The surface of Bromodomain-containing protein 8-like (Acipenseroidei) covered by this 79-residue minibinder combined a positively charged loop with helices bearing methionine, leucine, valine and glutamine side chains. Structure-based predictions, rather than experiments, supplied every structure and binding effect described here.

Target sequence: MLFLVVFSAESSPERQTCSQQNKKILRQTWNVIASHKYAYMFLKPVNEKFAPEYYRVVKRPMDLLTLKRRVAKGLVDTLEGFQGEVMLMFQNAMMYNESDSEVYRRAVSMQGDIVEHLQVCQGYHKASF

Starting binder sequence: NEESRRELEEVAESRVAALRKGPDPERFRGVSVFLLYLQDDDFRLLREIALDEARADPEVSDESVAFLERIFAEAARAR

Co-folded model of the target and the binder:
């Protein structure tokens, strides 16, 4: 019993450190996204009183504060999962809002800026030729 | 894994609900980008769930099913 506790502690420090390192990376990425000029539109969950029928169209809502909490709770613990949640957030806005609305157009613009940023952060080098 | 499946089912339900309004490329613009950020297993699972639901939905036209099939096919090639 005590041996398993010691083994767990010694084997776990690197896993705990990796989890803490992942959370730091995710929080830094979150801060970049939240610093975008249009981030205010996505800060909090959509209030159905001001967006009629929203939750009939959008069954998996996502917003920046919810995403931050999911990272803190360990429910989102990889960059890939985090990026998926971010793109879901933009997808929901484009699905609900009319394509000639300012909210739709700003969601498109912000998504493009964030995609470019995420590609740089992943260290992926596309063949630029 | 079971929680991941539920989340993909919710995404699929939302996209099929939107297809009842017809195959609008602007409304689905964000879906194409989102699909590029899914892991391979999640992409394959979402494709299966969404197409099965769309094909089974009496309010989703054959044209709208073909539209969704094209979205997944294009995403598969771009990945």
């Amino acid at each position: 019993m005590l041996f398993l506790v010691v083994f767990s502690a010694e084997s776990s420090p690197e896993r705990q450190t990796c989890s803490q390192q992942n959370k730091k990376i995710l929080r830094q990425t979150w801060n970049v996204i939240a610093s975008h000029k249009y981030a205010y539109m996505f800060l909090k969950p959509v209030n159905e009183k001001f967006a009629p029928e929203y939750y009939r169209v959008v069954k998996r809502p996502m917003d920046l504060l919810t995403l931050k909490r999911r990272v803190a709770k360990g429910l989102v613990d990889t960059l890939e999962g985090f990026q998926g949640e971010v793109m879901l957030m933009f997808q929901n806005a484009m699905m609900y809002n009319e394509s000639d609305s300012e909210v739709y157009r700003r969601a498109v613009s912000m998504q493009g800026d964030i995609v470019e940023h995420l590609q740089v952060c992943q260290g992926y080098h596309k063949a630029s030729f | 894994n079971e929680e991941s499946r539920r989340e993909l089912e919710e995404v699929a339900e939302s996209r099929v609900a939107a297809l009842r309004k017809g195959p609008d490329p602007e409304r689905f613009r964000g879906v194409s980008v989102f699909l590029l950020y899914l892991q391979d297993d999640d992409f394959r699972l979402l494709r299966e769930i969404a197409l099965d639901e769309a094909r089974a939905d009496p309010e989703v036209s054959d044209e709208s099913v073909a539209f969704l099939e094209r979205i997944f096919a294009e995403a598969a090639r771009a990945r």

The binder's first helix lay along the target's loop residues Lys59 and Arg60 and reached Gln91 and Met95. Its second helix crossed the target's helical face, from Ser99 and Tyr104 to Gln83 and Met87. Below, substituted residues belong to the binder and their contact partners to the target. Each mutant was compared with the working design, the best one up to that point.

## Mutant 1

Glu13Ile+Arg29Thr+Val33Met altered residues that touched Lys59, Val108 and Gln111, respectively. Were the binder to take on all three, the predicted result would be a large loss of binding. No reliable binding arrangement emerged, and the loss could not be assigned to one substitution.

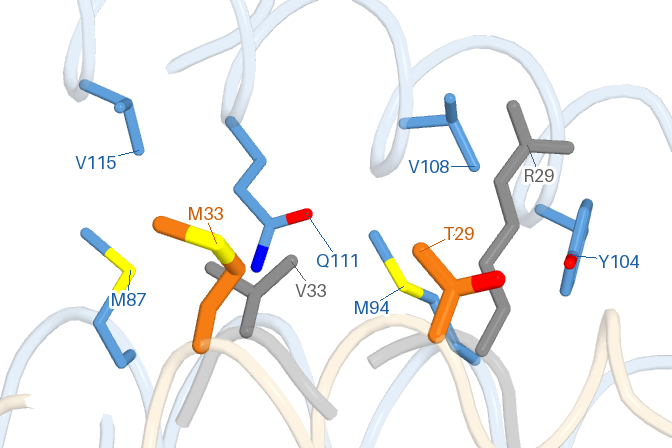
Val33Met and Arg29Thr near target Met94, Val108 and Gln111, with old side chains in gray, new ones in orange and target residues in blue. Dashes in these pictures mark polar contacts in a single prediction; the text counts only contacts that most of the models share.

## Mutant 2

In Glu7Asp+Arg27Phe+Tyr37Trp, the original Glu7 formed salt bridges with Arg60 and Arg70, Arg27 engaged Met95 and Glu98, and Tyr37 lay against Gln83, Met87 and Val115. The combination yielded a far looser predicted binder, whose placement was uncertain. A shorter acid, a lost charge and a larger ring were all possible causes.

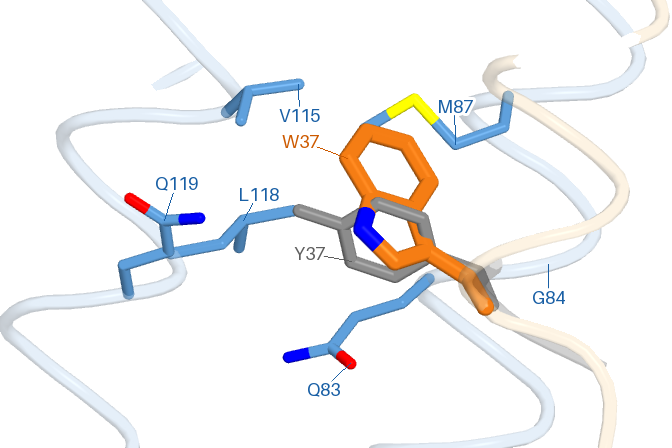
Tyr37Trp, overlaid on the earlier design's pose, near target Gln83, Met87 and Val115.

## Mutant 3

Gly30Pro replaced a second-helix glycine that only grazed Gln91, Met94 and Gln111. Against the working design, this mutant was predicted to bind much more weakly, and it found no dependable position. Proline lacks a backbone amide hydrogen and adds a ring, so it may have distorted the helix or crowded the target.

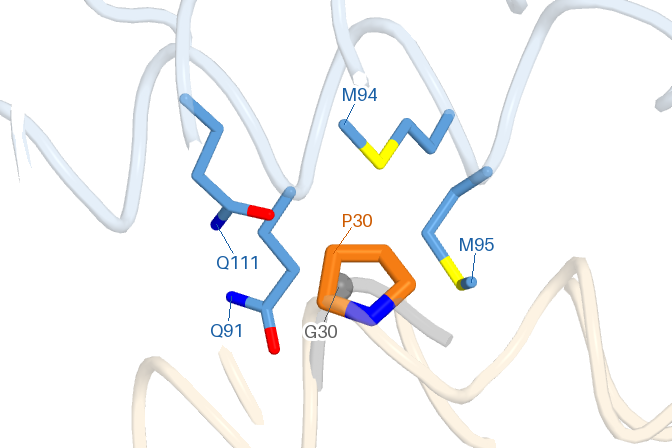
Gly30Pro near target Gln91, Met94, Met95 and Gln111.

## Mutant 4

Glu13Arg+Phe34Trp+Tyr37Arg changed the residue beside Lys59 and two aromatics: Phe34, against Met87, Leu88 and Gln91, and Tyr37, against Gln83, Met87 and Val115. When these were introduced, predicted binding was greatly weakened, leaving no trustworthy complex. Repulsion from Lys59 or a poor fit around Met87 might have contributed.

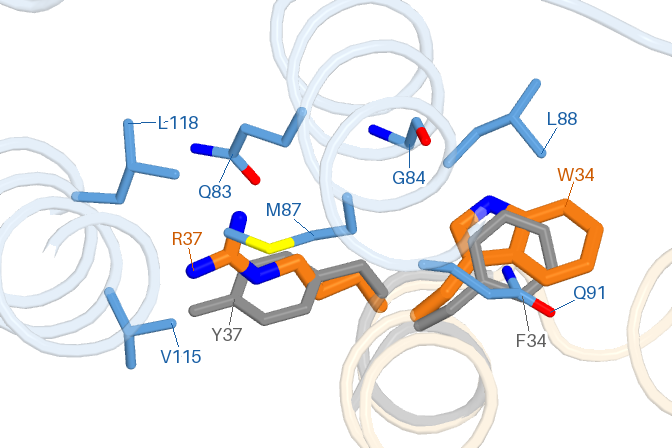
Tyr37Arg and Phe34Trp, overlaid on the earlier design's pose, near target Gln83, Met87 and Leu88.

## Mutant 5

Glu7Lys+Glu13Ala+Glu26Asp altered three glutamates. Glu7 paired with Arg60 and Arg70 near the like-charged Glu85, Glu13 touched Lys59, and Glu26 met Ser99 and hydrogen-bonded to Tyr104. The set was predicted to weaken binding sharply, and its position remained unresolved. Reversing a charge beside two arginines was a plausible cause, though not tested alone.

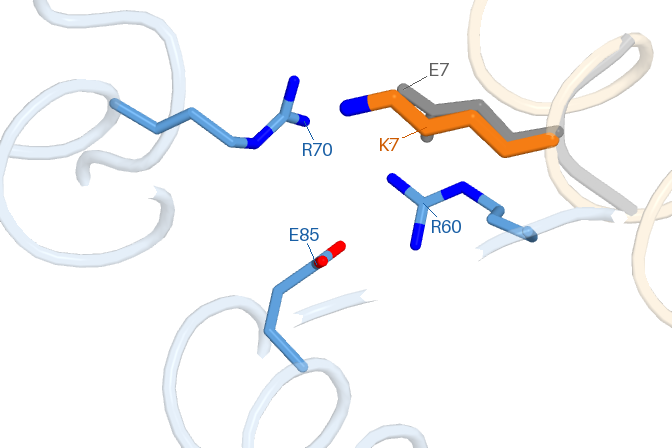
Glu7Lys, overlaid on the earlier design's pose, near target Arg60, Arg70 and Glu85.

## Mutant 6

Arg27Ile replaced an arginine that rested on Met95, hydrogen-bonded to its backbone and formed a salt bridge with Glu98. The prediction was a large loss in affinity, with no credible placement. Isoleucine can make neither polar interaction, a likely explanation that also fitted the earlier mutant containing Arg27Phe.

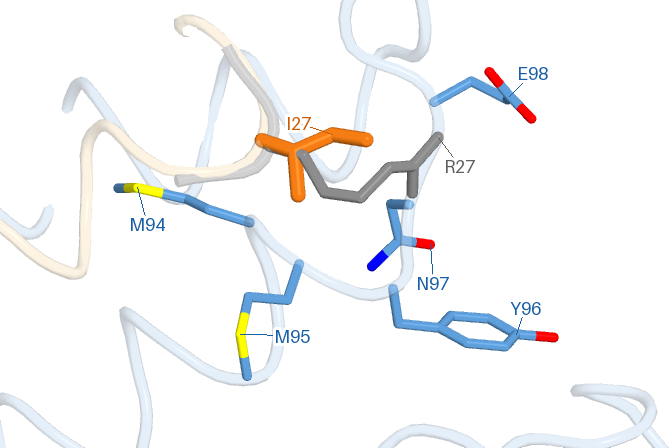
Arg27Ile near target Met95 and Glu98.

## Mutant 7

Glu10Leu replaced a first-helix glutamate that lay against Arg60 without forming a salt bridge. The modelled result was a large improvement in binding, and the mutant became the working design.

Leu10 touched both Lys59 and Arg60. Elsewhere, the binder's Val31 gained contact with Met95, while its Phe28 lost Met95 and its Tyr37 lost Val115. Lysine and arginine have long hydrocarbon stems, which leucine probably covered better without the cost of partly burying a charge.

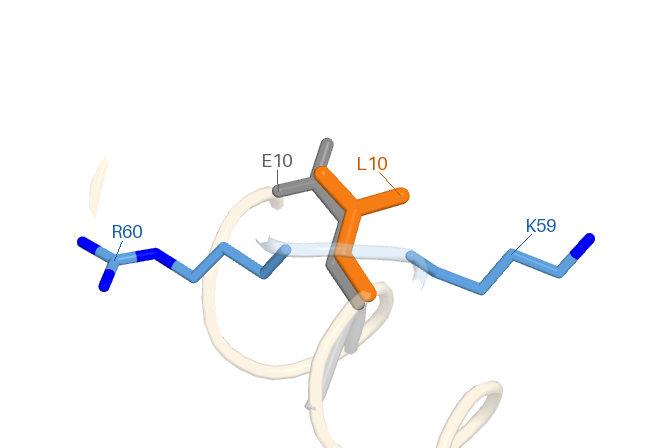
Glu10Leu beside target Lys59 and Arg60.

## Mutant 8

In Ser14Gln+Arg29Trp+Ser32Gln, Ser14 had touched Lys59 and hydrogen-bonded to its backbone, Arg29 had lain across Met94 and Val108, and Ser32 had no lasting partner. The mutant was computed to be a much looser binder.

Gln14 kept the Lys59 contacts and added hydrogen bonds to Asn92 and the Arg60 backbone. Trp29 retained only Met94, and Gln32 stayed free. Losing Val108 may have mattered, but the extra hydrogen bonds evidently did not secure a predicted gain.

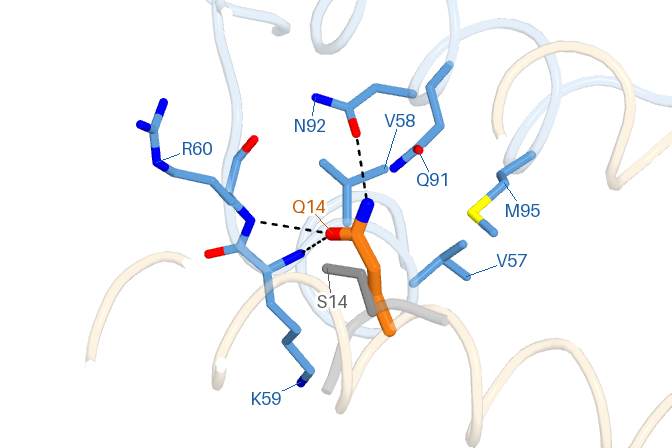
Ser14Gln near target Lys59, Arg60 and Asn92.

## Mutant 9

Val11Tyr+Ser32Met+Leu36Glu changed a valine resting on Arg60 and two residues without persistent target contacts. Relative to the working design, predicted binding was far weaker, and the complex could not be modelled with confidence. Tyrosine may have been too bulky at position 11, although the other substitutions could have disturbed the binder itself.

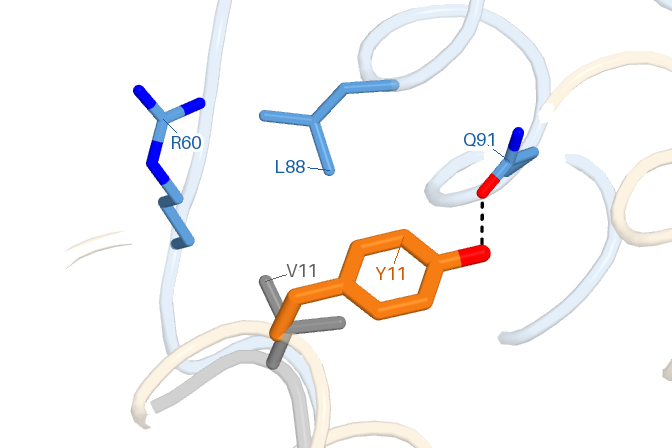
Val11Tyr near target Arg60, Leu88 and Gln91.

## Mutant 10

Tyr37Ala removed a second-helix ring that lay against Gln83 and Met87. With this substitution, predicted binding was greatly weakened. Ala37 only brushed Glu80 and Gly84, suggesting that, in this setting, nothing replaced the surface the ring had covered.

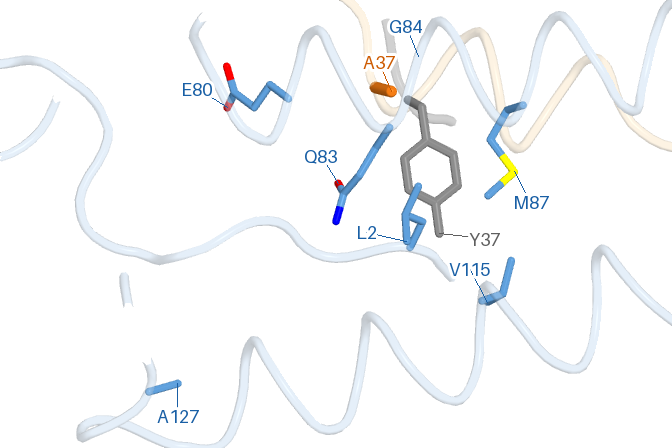
Tyr37Ala near target Glu80, Gln83, Gly84 and Met87.

## Mutant 11

Arg29Asn shortened the side chain spanning Met94 and Val108. It was predicted to weaken binding severely. Asn29 made only glancing contact with Met94, Tyr104 and Val108. Arginine's long, flexible stem probably suited this nonpolar patch, a reading consistent with the earlier threonine and tryptophan mutants.

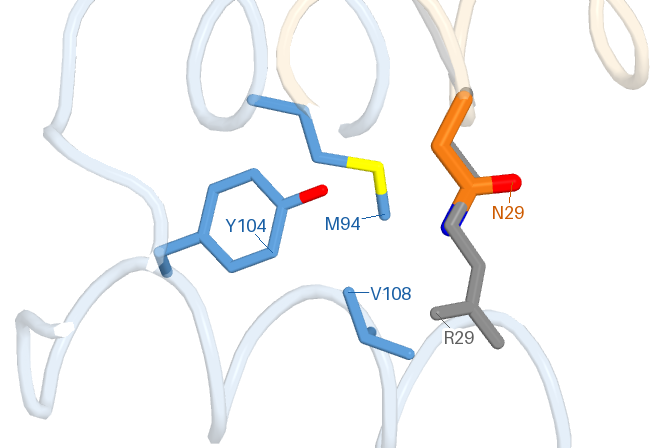
Arg29Asn near target Met94, Tyr104 and Val108.

## Mutant 12

Glu13Asp shortened a glutamate that touched Lys59 and, in this model, formed a salt bridge with it. The expected effect was a loss in affinity. Asp13 still touched Lys59 but lacked the salt bridge, while the binder's Tyr37 regained Val115. Reduced reach may have cost an ion pair available in this design.

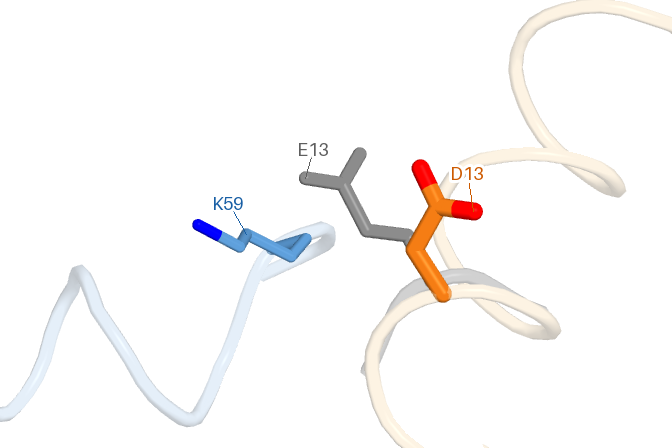
Glu13Asp beside target Lys59.

## Mutant 13

Phe67Leu lay in the binder's fourth helix, where phenylalanine had no steady partner on the target. The predicted result was improved binding, and the substitution joined Glu10Leu in the working design. Leu67 also stayed clear of the target, so contacts did not explain the gain; an effect on the binder's internal packing was possible.

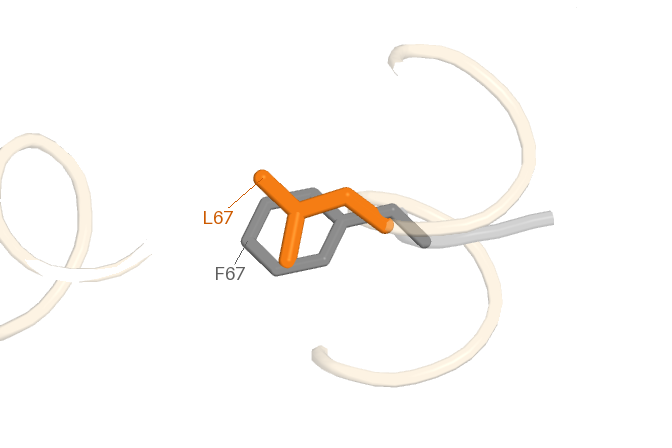
Phe67Leu, with no target residue close enough to be drawn.

## Mutant 14

Tyr37Ala was applied to the updated working design, where the ring still contacted Gln83 and Met87. It yielded a far looser predicted binder. Ala37 merely skimmed Leu2 and Glu80, again suggesting that removing the ring alone left this end of the interface poorly covered.

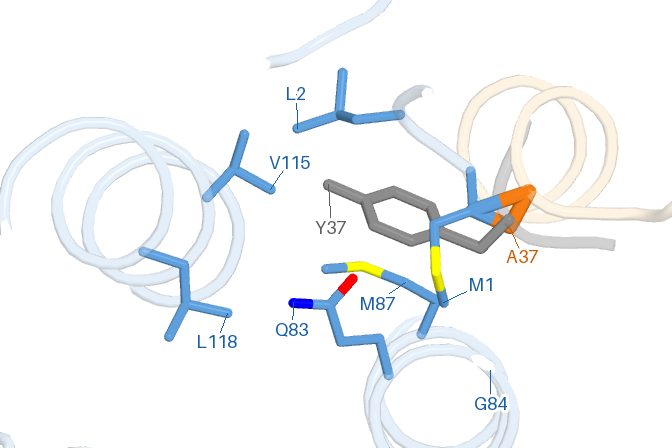
Tyr37Ala near target Leu2, Gln83 and Met87.

## Mutant 15

Ser4Thr added a methyl group at a first-helix position with no regular target contact. Mutant and working design were predicted to bind about equally, and the substitution was not retained. Thr4 also made no regular contact, as might be expected of a conservative change outside the interface.

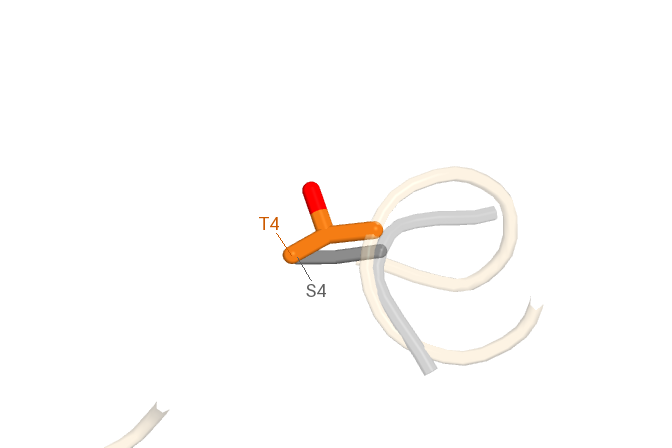
Ser4Thr, with no target residue near enough to be shown.

## Mutant 16

Glu13Asp was introduced into the design carrying Leu67, where Glu13 touched Lys59 without a salt bridge. Predicted binding was left essentially unchanged, and glutamate was kept. Asp13 preserved the contact. Together with mutant 12, this suggested that the extra length mattered only when it allowed an ion pair.

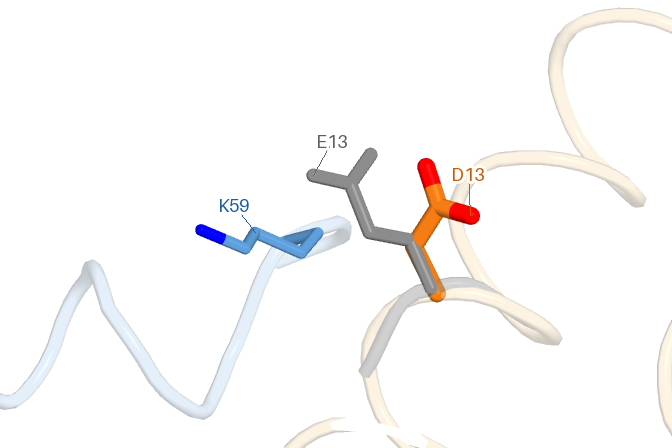
Glu13Asp next to target Lys59.

## Mutant 17

Glu13Arg+Ser14Ala+Arg27Gly affected the Lys59 contact of Glu13, the hydrogen bond from Ser14 to the Lys59 backbone, and the links from Arg27 to Met95 and Glu98. The combination was predicted to weaken binding greatly and gave no convincing complex. Losing Arg27 might have sufficed, as in mutant 6, but the two changes beside Lys59 could also have contributed.

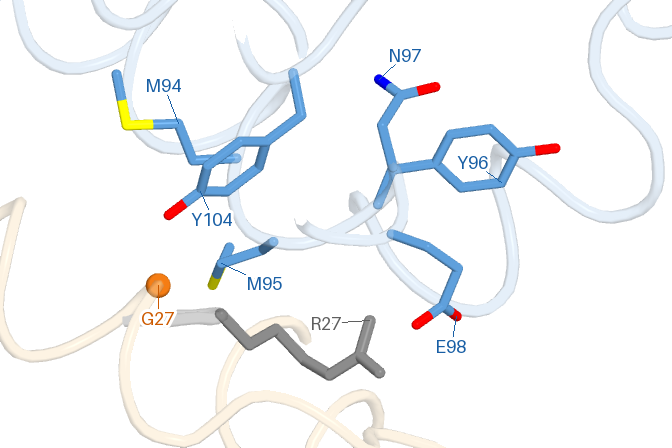
Arg27Gly, overlaid on the earlier design's pose, near target Met95 and Glu98.

## Mutant 18

Phe28Leu replaced a second-helix ring that touched Met95 in the current working design. The forecast was a large loss in affinity. Leu28 had no consistent target contact, and the binder's Glu26 lost a hydrogen bond to Tyr104. The ring's own contact came and went between models, so it may also have helped position the start of this helix.

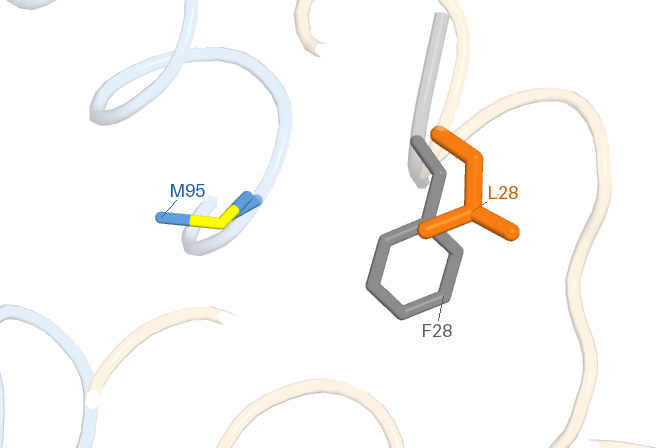
Phe28Leu beside target Met95.

## Mutant 19

In Arg15Phe+Phe34Tyr+Tyr37Ala, Arg15 had hydrogen-bonded to Gln91, Phe34 had lain against Met87, Leu88 and Gln91, and Tyr37 had touched Gln83 and Met87. Together they gave a predicted improvement in binding and were carried forward.

Phe15 settled on Met95, Tyr34 met Gly84, Met87 and Leu88, and Ala37 touched Gln83. The binder's Val11 gained Leu88, and the backbones of its Arg27 and Gly30 hydrogen-bonded to Gln91, while its Arg27 and Val31 ceased to lean on Met95. Since Tyr37Ala alone had twice been unfavourable, the accompanying substitutions probably compensated, perhaps by reseating the helices. Their separate contributions remained unknown.

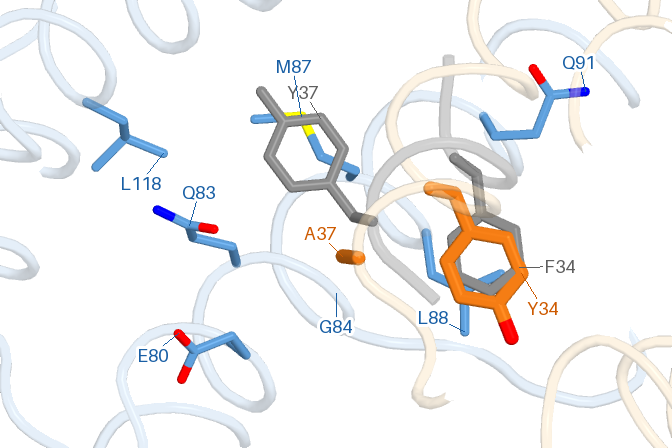
Phe34Tyr and Tyr37Ala near target Gln83, Gly84, Met87 and Leu88.

## Final design and the target's preferences

The best design was mutant 19, carrying Glu10Leu+Arg15Phe+Phe34Tyr+Tyr37Ala+Phe67Leu. It had a confidently modelled interface and was predicted to bind far better than the starting binder.

Final binder sequence: NEESRRELELVAESFVAALRKGPDPERFRGVSVYLLALQDDDFRLLREIALDEARADPEVSDESVALLERIFAEAARAR

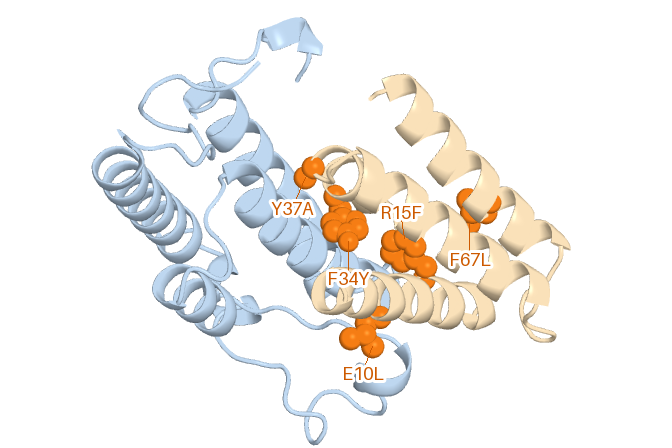
The final complex, with the target in pale blue, the binder in pale orange and side chains that differ from the start as orange spheres.

Along the target's basic loop, the predictions favoured leucine at binder position 10, covering Lys59 and Arg60. Around it, the best design kept Glu7 paired with Arg60 and Arg70, a compact Val11, a hydrogen-bonding Ser14 and an acid at position 13, although only the last was tested alone.

On the helical face, they favoured a long arginine at binder position 29 across Met94 and Val108, phenylalanine at 28, and glycine over proline at 30. Arginine was preferred at 27, although its contacts with Met95 and Glu98 did not persist in the final model. The binder's Glu26 held Tyr104 by hydrogen bonds, and its Phe15 and Tyr34 covered Met95, Met87 and Leu88. Away from the interface, leucine was favoured at 67.

The predictions argued against proline at 30, trading Arg27 for a nonpolar residue, and shortening Phe28 or Arg29. They also disfavoured removing the Tyr37 ring on its own: alanine was accepted there only alongside Phe15 and Tyr34.